Designing a minibinder against peptide methionine sulfoxide reductase MsrB

Target sequence, MsrB: MDKVQKTDEEWRRELTAEQYHVTREKGTERPFSGEYDKTKETGTYLCVACGNPLFTSETKFDSGSGWPSFSAPLSQESVRTEEDDKLFMRRTEVLCSRCDAHLGHVFDDGPQPTGQRYCMNSVALKLEKEGEKK

Starting binder sequence: QKLKKIKTFKIEQIEENEYEVKASGGDFEEILVRLRIEELPDGTKKVTLFIFAFEDEDDDFAQFRFEVNPKNVPLEELEKIAKEKIEKVLNLR

A model of the two together, with the target as the first chain:
């Protein structure tokens, strides 16, 4: 997989302020506010920053958490993880493997068979609906 | 170490099996709770709570998930459950 590296200035020029805050400054959108929280359309969720395919709608589920949630990434190479220690909690951060955009966190309370809940910021994602890609 | 308490609390039903709590207390200006009630295959009930605690000047927040299995879920019981878990969150550190 080819890496995408850009300066902070380049990212600020290409991303909206909210996208930059979430993907480059590790911000989190408020629960129940994101475009994709309740979305049921079929397609592929891409990294909003670099277009890396990250999740399919087939693994999306209604977690009740207030963020779009997925039981698995598209592939193990789509994302990478890091430990995150914030507000007296340890969480597993999920990043785009191509451009290191902060996407959200993964938890162990998801549905079987994976047991995983990838809790993603809608702002970090772009849904490519079935039939839109050339 | 002083115990932190709930300052404000309001609960509303938003769907047949879902409730929302808006609260405040301790170091948190806003605390949002979503409760979801499920019937399990064996006929027991499961109440899942997501708690989001926001500080005054940041859009950062802590997220917590709890599960409990009460016998019944009248509004009074849901209020009790929510208050107990919010108080736990307020006093984790």
């Amino acid at each position: 997989m080819d890496k995408v590296q850009k300066t902070d200035e380049e990212w600020r020029r290409e991303l909206t302020a909210e996208q930059y805050h979430v993907t480059r400054e590790k911000g989190t959108e408020r629960p129940f506010s994101g475009e994709y929280d309740k979305t049921k359309e079929t397609g592929t969720y891409l990294c909003v920053a670099c277009g890396n395919p990250l999740f399919t709608s087939e693994t999306k589920f209604d977690s009740g958490s207030g963020w779009p949630s997925f039981s698995a990434p598209l592939s193990q190479e789509s994302v990478r993880t890091e430990e995150d220690d914030k507000l007296f909690m340890r969480r597993t951060e999920v990043l785009c493997s191509r451009c290191d955009a902060h996407l959200g966190h993964v938890f162990d309370d998801g549905p079987q068979p994976t047991g995983q809940r990838y809790c993603m910021n809608s702002v970090a994602l772009k849904l490519e609906k079935e039939g839109e890609k050339k | 170490q002083k115990l932190k308490k709930i300052k404000t609390f309001k609960i509303e039903q938003i769907e047949e099996n879902e409730y929302e709590v808006k609260a405040s207390g301790g170091d948190f200006e806003e605390i949002l709770v979503r409760l979801r009630i499920e019937e399990l295959p064996d006929g027991t009930k499961k109440v899942t709570l997501f708690i989001f605690a926001f500080e005054d000047e940041d859009d950062d927040f802590a997220q917590f998930r709890f599960e409990v299995n009460p016998k019944n879920v009248p509004l009074e019981e849901l209020e009790k459950i929510a208050k107990e878990k919010i108080e736990k969150v307020l006093n984790l550190r």

The site on MsrB, an enzyme that repairs oxidized methionine, consisted mostly of loops: Gly27 to Phe32, Asp62 to Trp67, and Lys86 to Met89. The target's His21, Arg91, Phe107, Asp109, Arg117 and Cys119 completed it. The binder faced this surface mainly with its third, fourth and fifth strands.

All structures and binding effects described here came from computational prediction, and none was measured at the bench. Each variant was built on and compared with the reference, meaning the best design up to that point.

Variant 1. E55W replaced a glutamate on binder strand 4 that had no stable contact with the target. Predicted binding was essentially unchanged, and the starting design remained the reference. The tryptophan reached the target's Leu87, but this added contact brought no evident benefit.

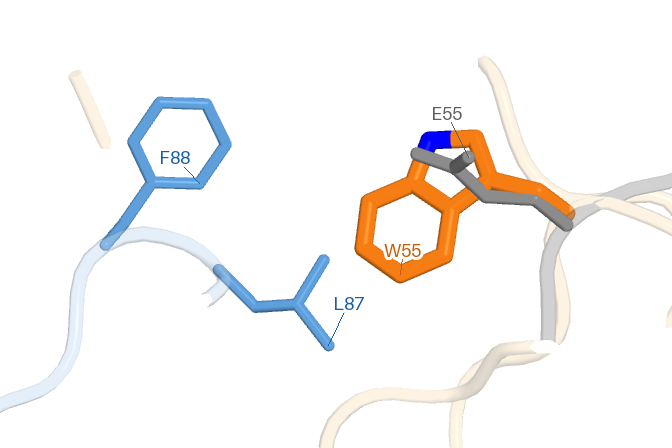
E55W near target Leu87 and Phe88, with the old side chain in gray, the new one in orange and target residues in blue. Only one of the repeated predictions is pictured each time, with dashes for its possible hydrogen bonds; the discussion ignores those that don't recur across predictions.

Variant 2. F61W enlarged a strand 5 aromatic residue that lay against the target's Thr28, Pro31 and Trp67. The substitution was predicted to improve binding and was carried forward. Tryptophan kept all three partners and added target Arg30, while other binder residues gained contacts with target Ser65, Lys86 and Leu87. The broader indole probably covered this patch more fully.

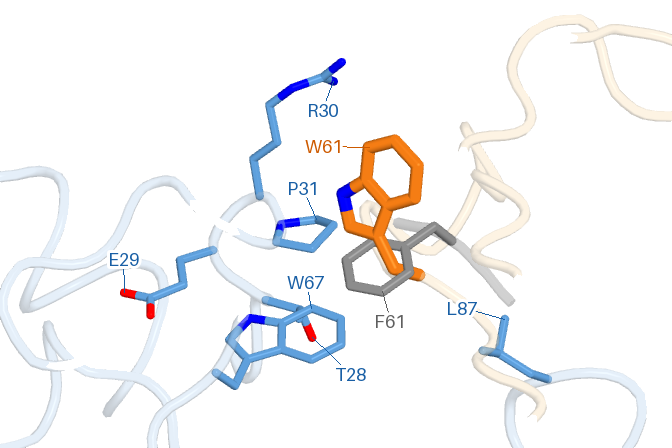
F61W among target Thr28, Arg30, Pro31 and Trp67.

Variant 3. L32V shortened a strand 3 leucine that, in the reference, only grazed the target's Pro31. The predicted effect was negative, so leucine stayed. Valine made no stable contact, and the binder's Phe28 and Asp60 lost their packing against target Phe88 and Leu87, respectively. These changes offered no clear explanation for the decline.

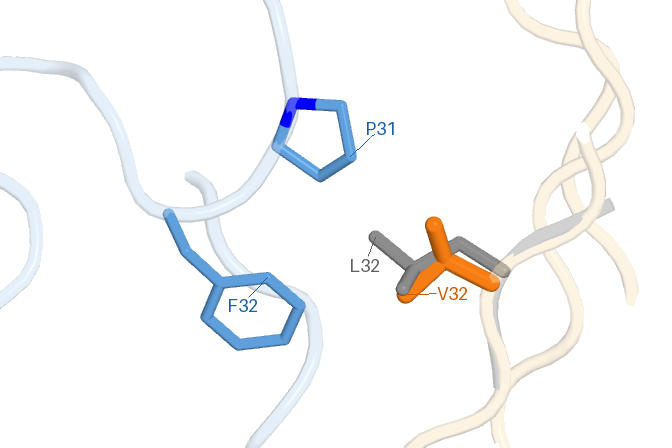
L32V beside target Pro31 and Phe32.

Variant 4. F50D put a carboxylate in place of a strand 4 ring that rested on the target's Gly64, Ser65 and Arg117. Predicted binding was greatly reduced, and the variant was dropped. Aspartate scarcely reached the first two and formed no salt bridge with the arginine, while binder Arg36 lost its bridge to target Asp62. Glycine leaves the backbone exposed, and a flat, nonpolar ring probably covered it better than a short, charged group.

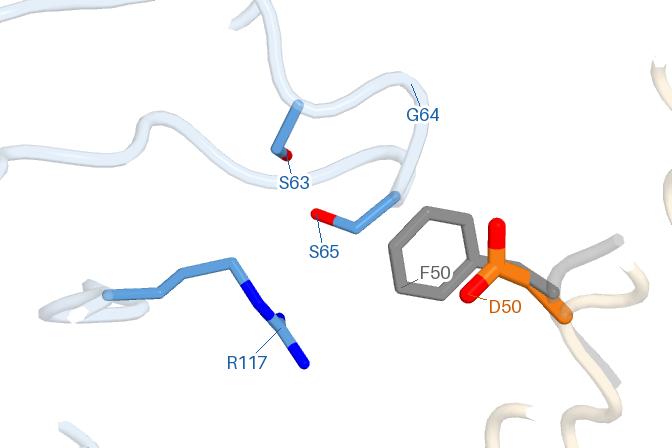
F50D with target Ser63, Gly64, Ser65 and Arg117.

Variant 5. A62L extended a strand 5 alanine that touched the target's Leu87. The variant was superior by the score and became the reference. Leucine contacted both Leu87 and Met89 of the target, and binder Asp58 gained a salt bridge to target Lys86. Greater burial of this hydrophobic loop was a plausible cause. The two outlying contacts lost with L32V disappeared here too, suggesting that neither was essential.

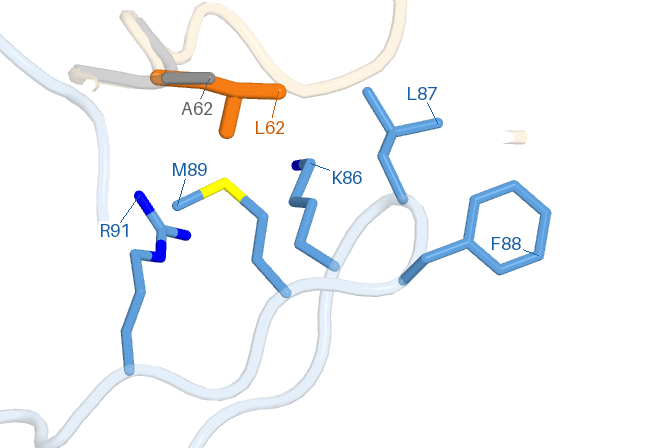
A62L alongside target Lys86, Leu87, Phe88, Met89 and Arg91.

Variant 6. Q63W replaced a strand 5 glutamine that lay against the target's Trp67 and Phe107 and hydrogen bonded to its Arg117. It was predicted to impair binding severely and was not kept. The indole touched target Trp67 and Arg117, but the hydrogen bond and Phe107 contact were gone, as was a backbone hydrogen bond between binder Asp59 and target Thr28. The bulky ring probably disturbed a closely fitted polar position.

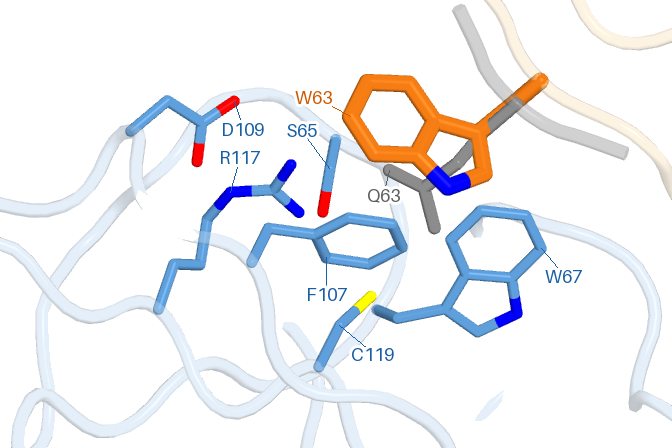
Q63W amid target Trp67, Phe107, Asp109 and Arg117.

Variant 7. Q63E gave a negative charge to the same binder position, whose amide had bonded to target Arg117, while nearly preserving its shape. The predicted effect was strongly negative, and glutamine remained. Glutamate formed a salt bridge with that arginine but no longer packed against target Trp67 or Phe107. The ion pair apparently could not repay the lost packing and the cost of removing water from a charge.

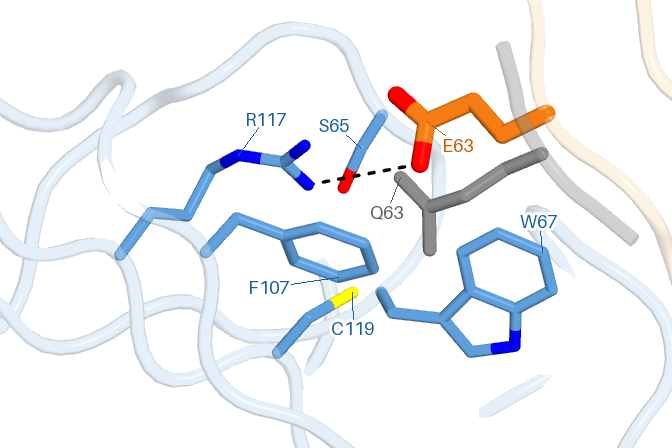
Q63E with target Trp67, Phe107, Arg117 and Cys119.

Variant 8. F50H exchanged the binder's phenyl ring over target Gly64, Ser65 and Arg117 for an imidazole. This variant was far inferior by the score and was set aside. Histidine kept the glycine and serine contacts and hydrogen bonded to the backbone of target Ser63, but it lost Arg117. Aromatic character alone seemed insufficient when the ring was smaller and more polar.

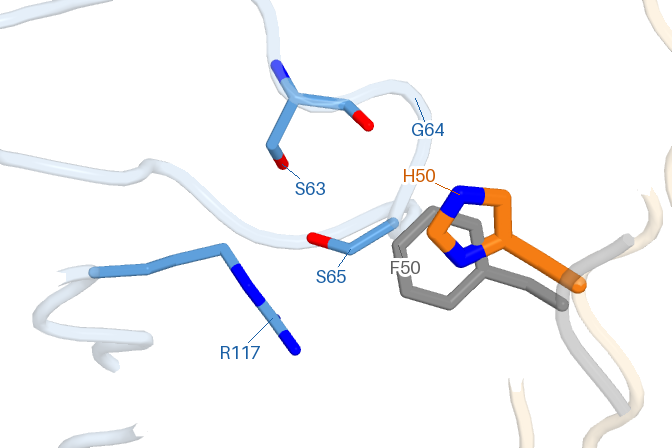
F50H beside target Ser63, Gly64, Ser65 and Arg117.

Variant 9. D60H replaced a strand 5 aspartate that hydrogen bonded to the target's Thr28 and formed salt bridges with its Lys86 and Arg91. Predicted binding was reduced, so aspartate was retained. Histidine touched only target Gly27, and binder Asp59 lost its backbone bond to target Thr28. The two basic neighbours most likely favored a negative charge here.

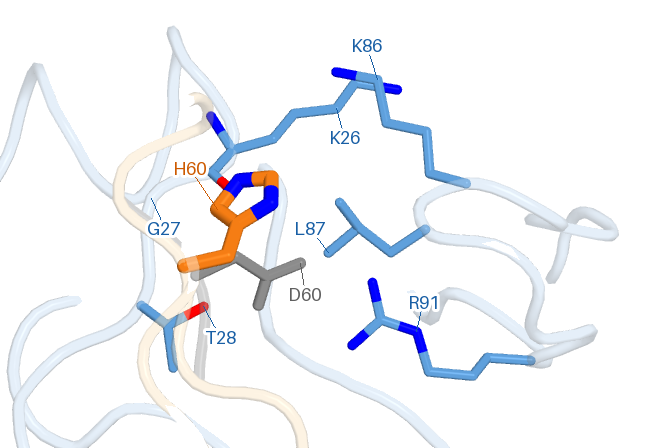
D60H near target Gly27, Thr28, Lys86 and Arg91.

Variant 10. F50T placed a small, branched residue where the binder's phenylalanine spanned target Gly64, Ser65 and Arg117. The substitution was predicted to impair binding greatly and was discarded. Threonine merely brushed the first two and missed the arginine, and binder Arg65 lost its packing against target Asp109. Although threonine generally suits strands, it probably lacked the reach needed here.

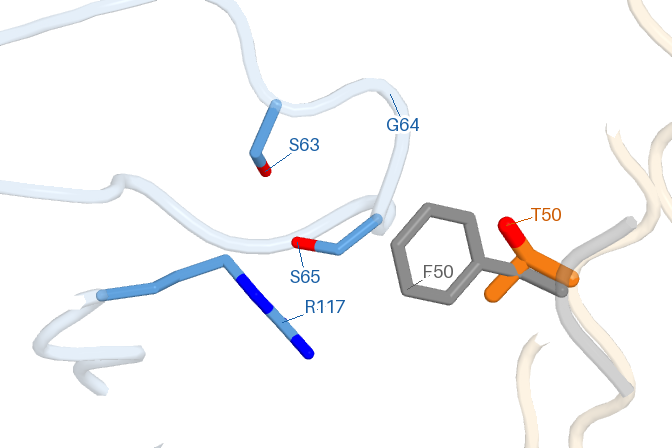
F50T with target Ser63, Gly64, Ser65 and Arg117.

Variant 11. W61Y changed the binder tryptophan that contacted target Thr28, Arg30, Pro31 and Trp67. Predicted binding was sharply reduced, and the reference stood. Tyrosine held only Thr28 and Trp67, and the binder's Asp59 and Asp60 both lost hydrogen bonds to target Thr28. The indole may therefore have helped to seat the neighbouring stretch of strand as well.

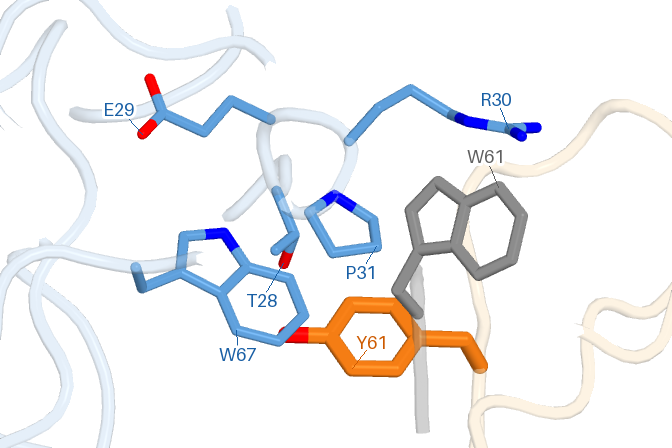
W61Y among target Thr28, Arg30, Pro31 and Trp67.

Variant 12. F52L substituted an aliphatic side chain for a strand 4 ring that touched the target's Pro31, Phe32, Ser65 and Trp67. The variant was far superior by the score and became the reference. Leucine retained all these partners except Ser65, and binder Leu32 lost its contact with target Phe32. Leucine may have fitted more comfortably among the three target rings, but the contacts alone did not explain so large a gain.

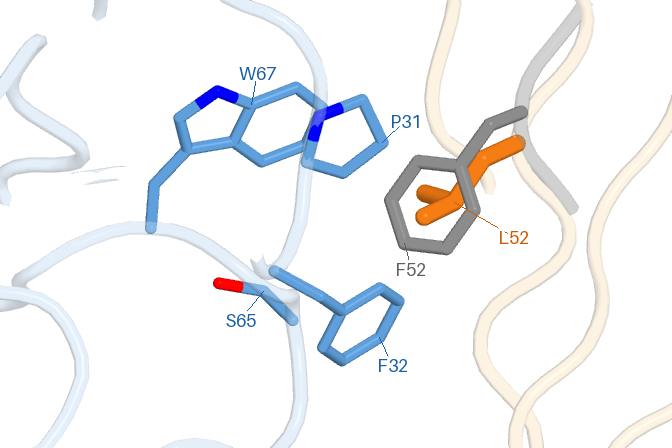
F52L amid target Pro31, Phe32, Ser65 and Trp67.

Variant 13. R36H replaced a strand 3 arginine that formed a salt bridge with the target's Asp62. The predicted effect was roughly neutral, and arginine stayed. Histidine had no lasting target contact, which suggested that the bridge contributed little, as is common for ion pairs exposed to water.

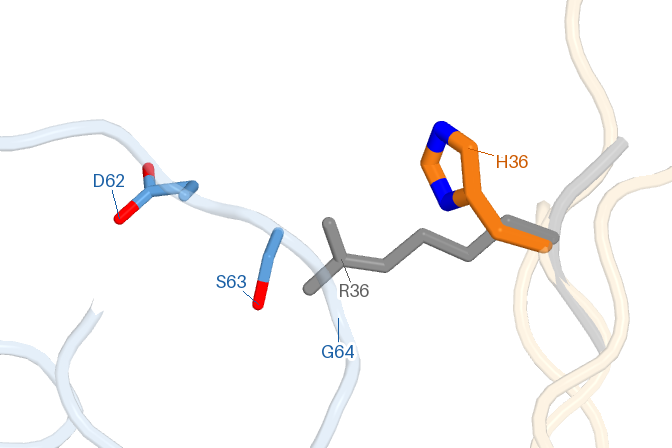
R36H near target Asp62, Ser63 and Gly64.

Variant 14. D58E lengthened an acidic binder loop residue that paired with the target's Lys86. Predicted binding was about the same, so the substitution was not adopted. Glutamate preserved the salt bridge, presumably because both side chains could flex. New contacts from binder Leu62 and Phe64 to target Phe88 gave no evident advantage.

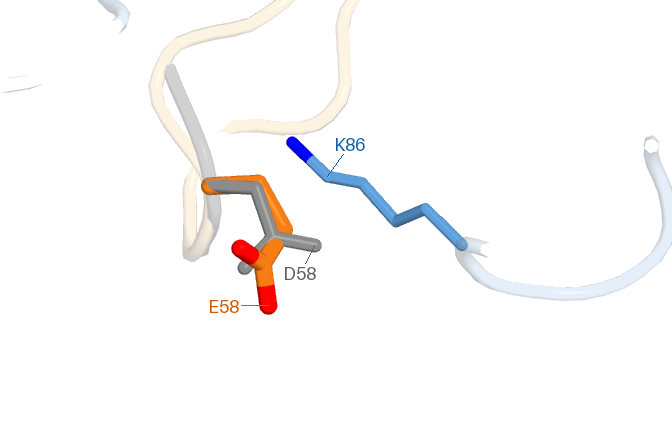
D58E beside target Lys86.

Variant 15. W61Y was tested again, now with Leu52 in the binder, where Trp61 still touched target Thr28, Arg30, Pro31 and Trp67. The predicted effect was again strongly negative, and tryptophan was kept. This time tyrosine hydrogen bonded to Arg30 and lay against Pro31 and Trp67, but lost Thr28. In neither background did the single ring cover the whole target patch, a likely reason for both results.

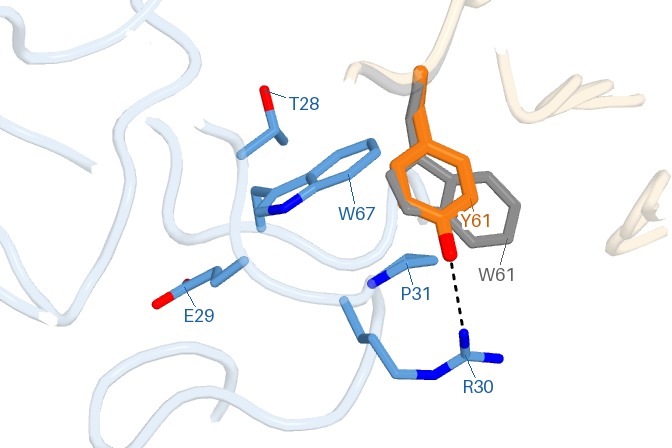
W61Y with target Thr28, Glu29, Arg30, Pro31 and Trp67.

Variant 16. W61S exchanged the binder's indole, with its four target partners, for a small hydroxyl side chain. The variant was far inferior by the score and was dropped. Serine made only a backbone hydrogen bond to target Arg91, and binder Leu52 lost contact with target Phe32. This supported the inference that position 61 needed a broad packing surface.

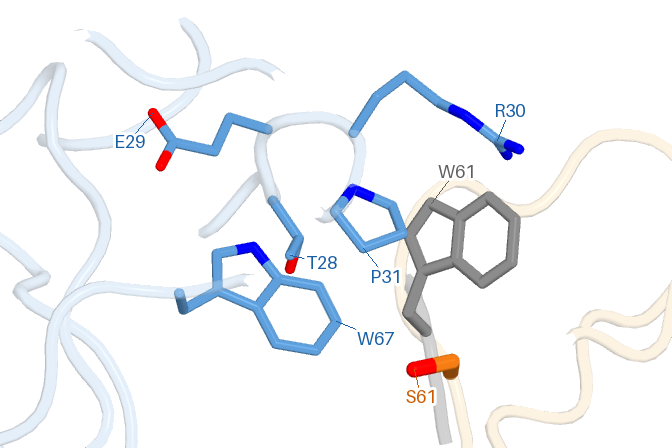
W61S near target Thr28, Arg30, Pro31 and Trp67.

Variant 17. L92M altered a loop leucine near the binder's C terminus that leaned on the target's Phe88. Predicted binding was effectively unchanged, and the reference was retained. Methionine kept that contact, and binder Phe64 also reached the same ring. Either hydrophobic side chain seemed adequate.

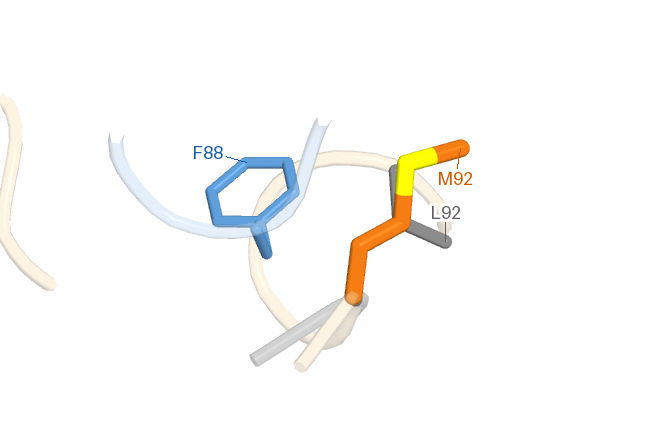
L92M beside target Phe88.

Variant 18. F64V trimmed a strand 5 residue that rested against the target's Met89. The variant was about level by the score and was not carried forward. Valine still touched the methionine, so the ring appeared dispensable. Binder Asp58 and Asp60 gained contacts with target Leu87, while binder Asp59 lost its backbone bond to target Thr28.

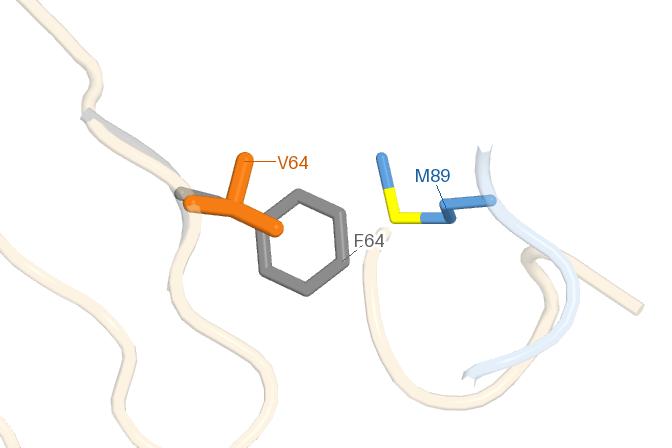
F64V next to target Met89.

Variant 19. R34E reversed the charge of a strand 3 arginine that lay against the target's Phe32. It was predicted to impair binding severely, and arginine stayed. The variant could not be placed reliably on the target, so its contacts were unknown. Arginine can interact favorably with an aromatic face whereas glutamate generally cannot, but this explanation remained tentative.

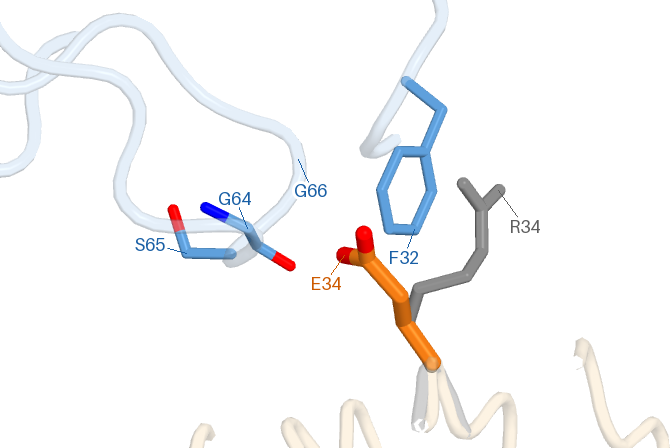
R34E, superimposed on the pose of the reference, with target Phe32, Gly64, Ser65 and Gly66.

The best design was variant 12, which carried F52L + F61W + A62L. It was far superior to the starting design by the score, and its interface was predicted with confidence.

Final binder sequence: QKLKKIKTFKIEQIEENEYEVKASGGDFEEILVRLRIEELPDGTKKVTLFILAFEDEDDDWLQFRFEVNPKNVPLEELEKIAKEKIEKVLNLR

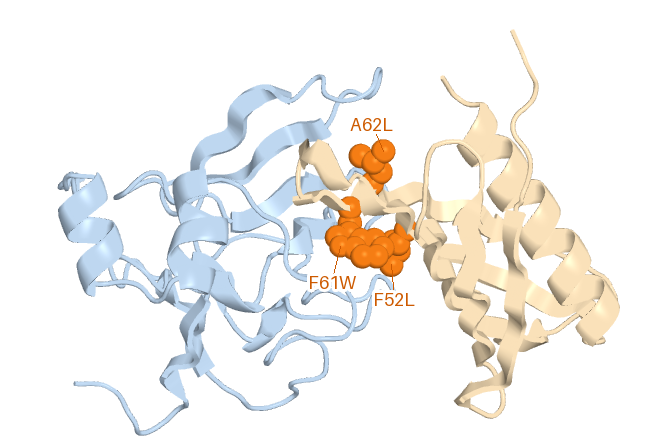
The final complex, with the target in pale blue, the binder in pale orange and the side chains of F52L + F61W + A62L as orange spheres.

Overall, the predictions favored a binder whose strands 4 and 5 carried hydrophobic side chains of well-matched size. These were phenylalanine at position 50 over target Gly64, Ser65 and Arg117; leucine at 52 among target Pro31, Phe32 and Trp67; tryptophan at 61 across target Thr28, Arg30, Pro31 and Trp67; and leucine at 62 against target Leu87. Around them, the predictions favored neutral glutamine at 63 for target Arg117, aspartate at 60 for target Lys86 and Arg91, and arginine at 34 for target Phe32. Binder positions 36, 55, 58, 64 and 92 each tolerated the one substitution tried. The changes to avoid, by these predictions, were smaller or more polar residues at 50 and 61, added bulk or negative charge at 63, loss of the acid at 60, charge reversal at 34, and shortening of the leucine at 32.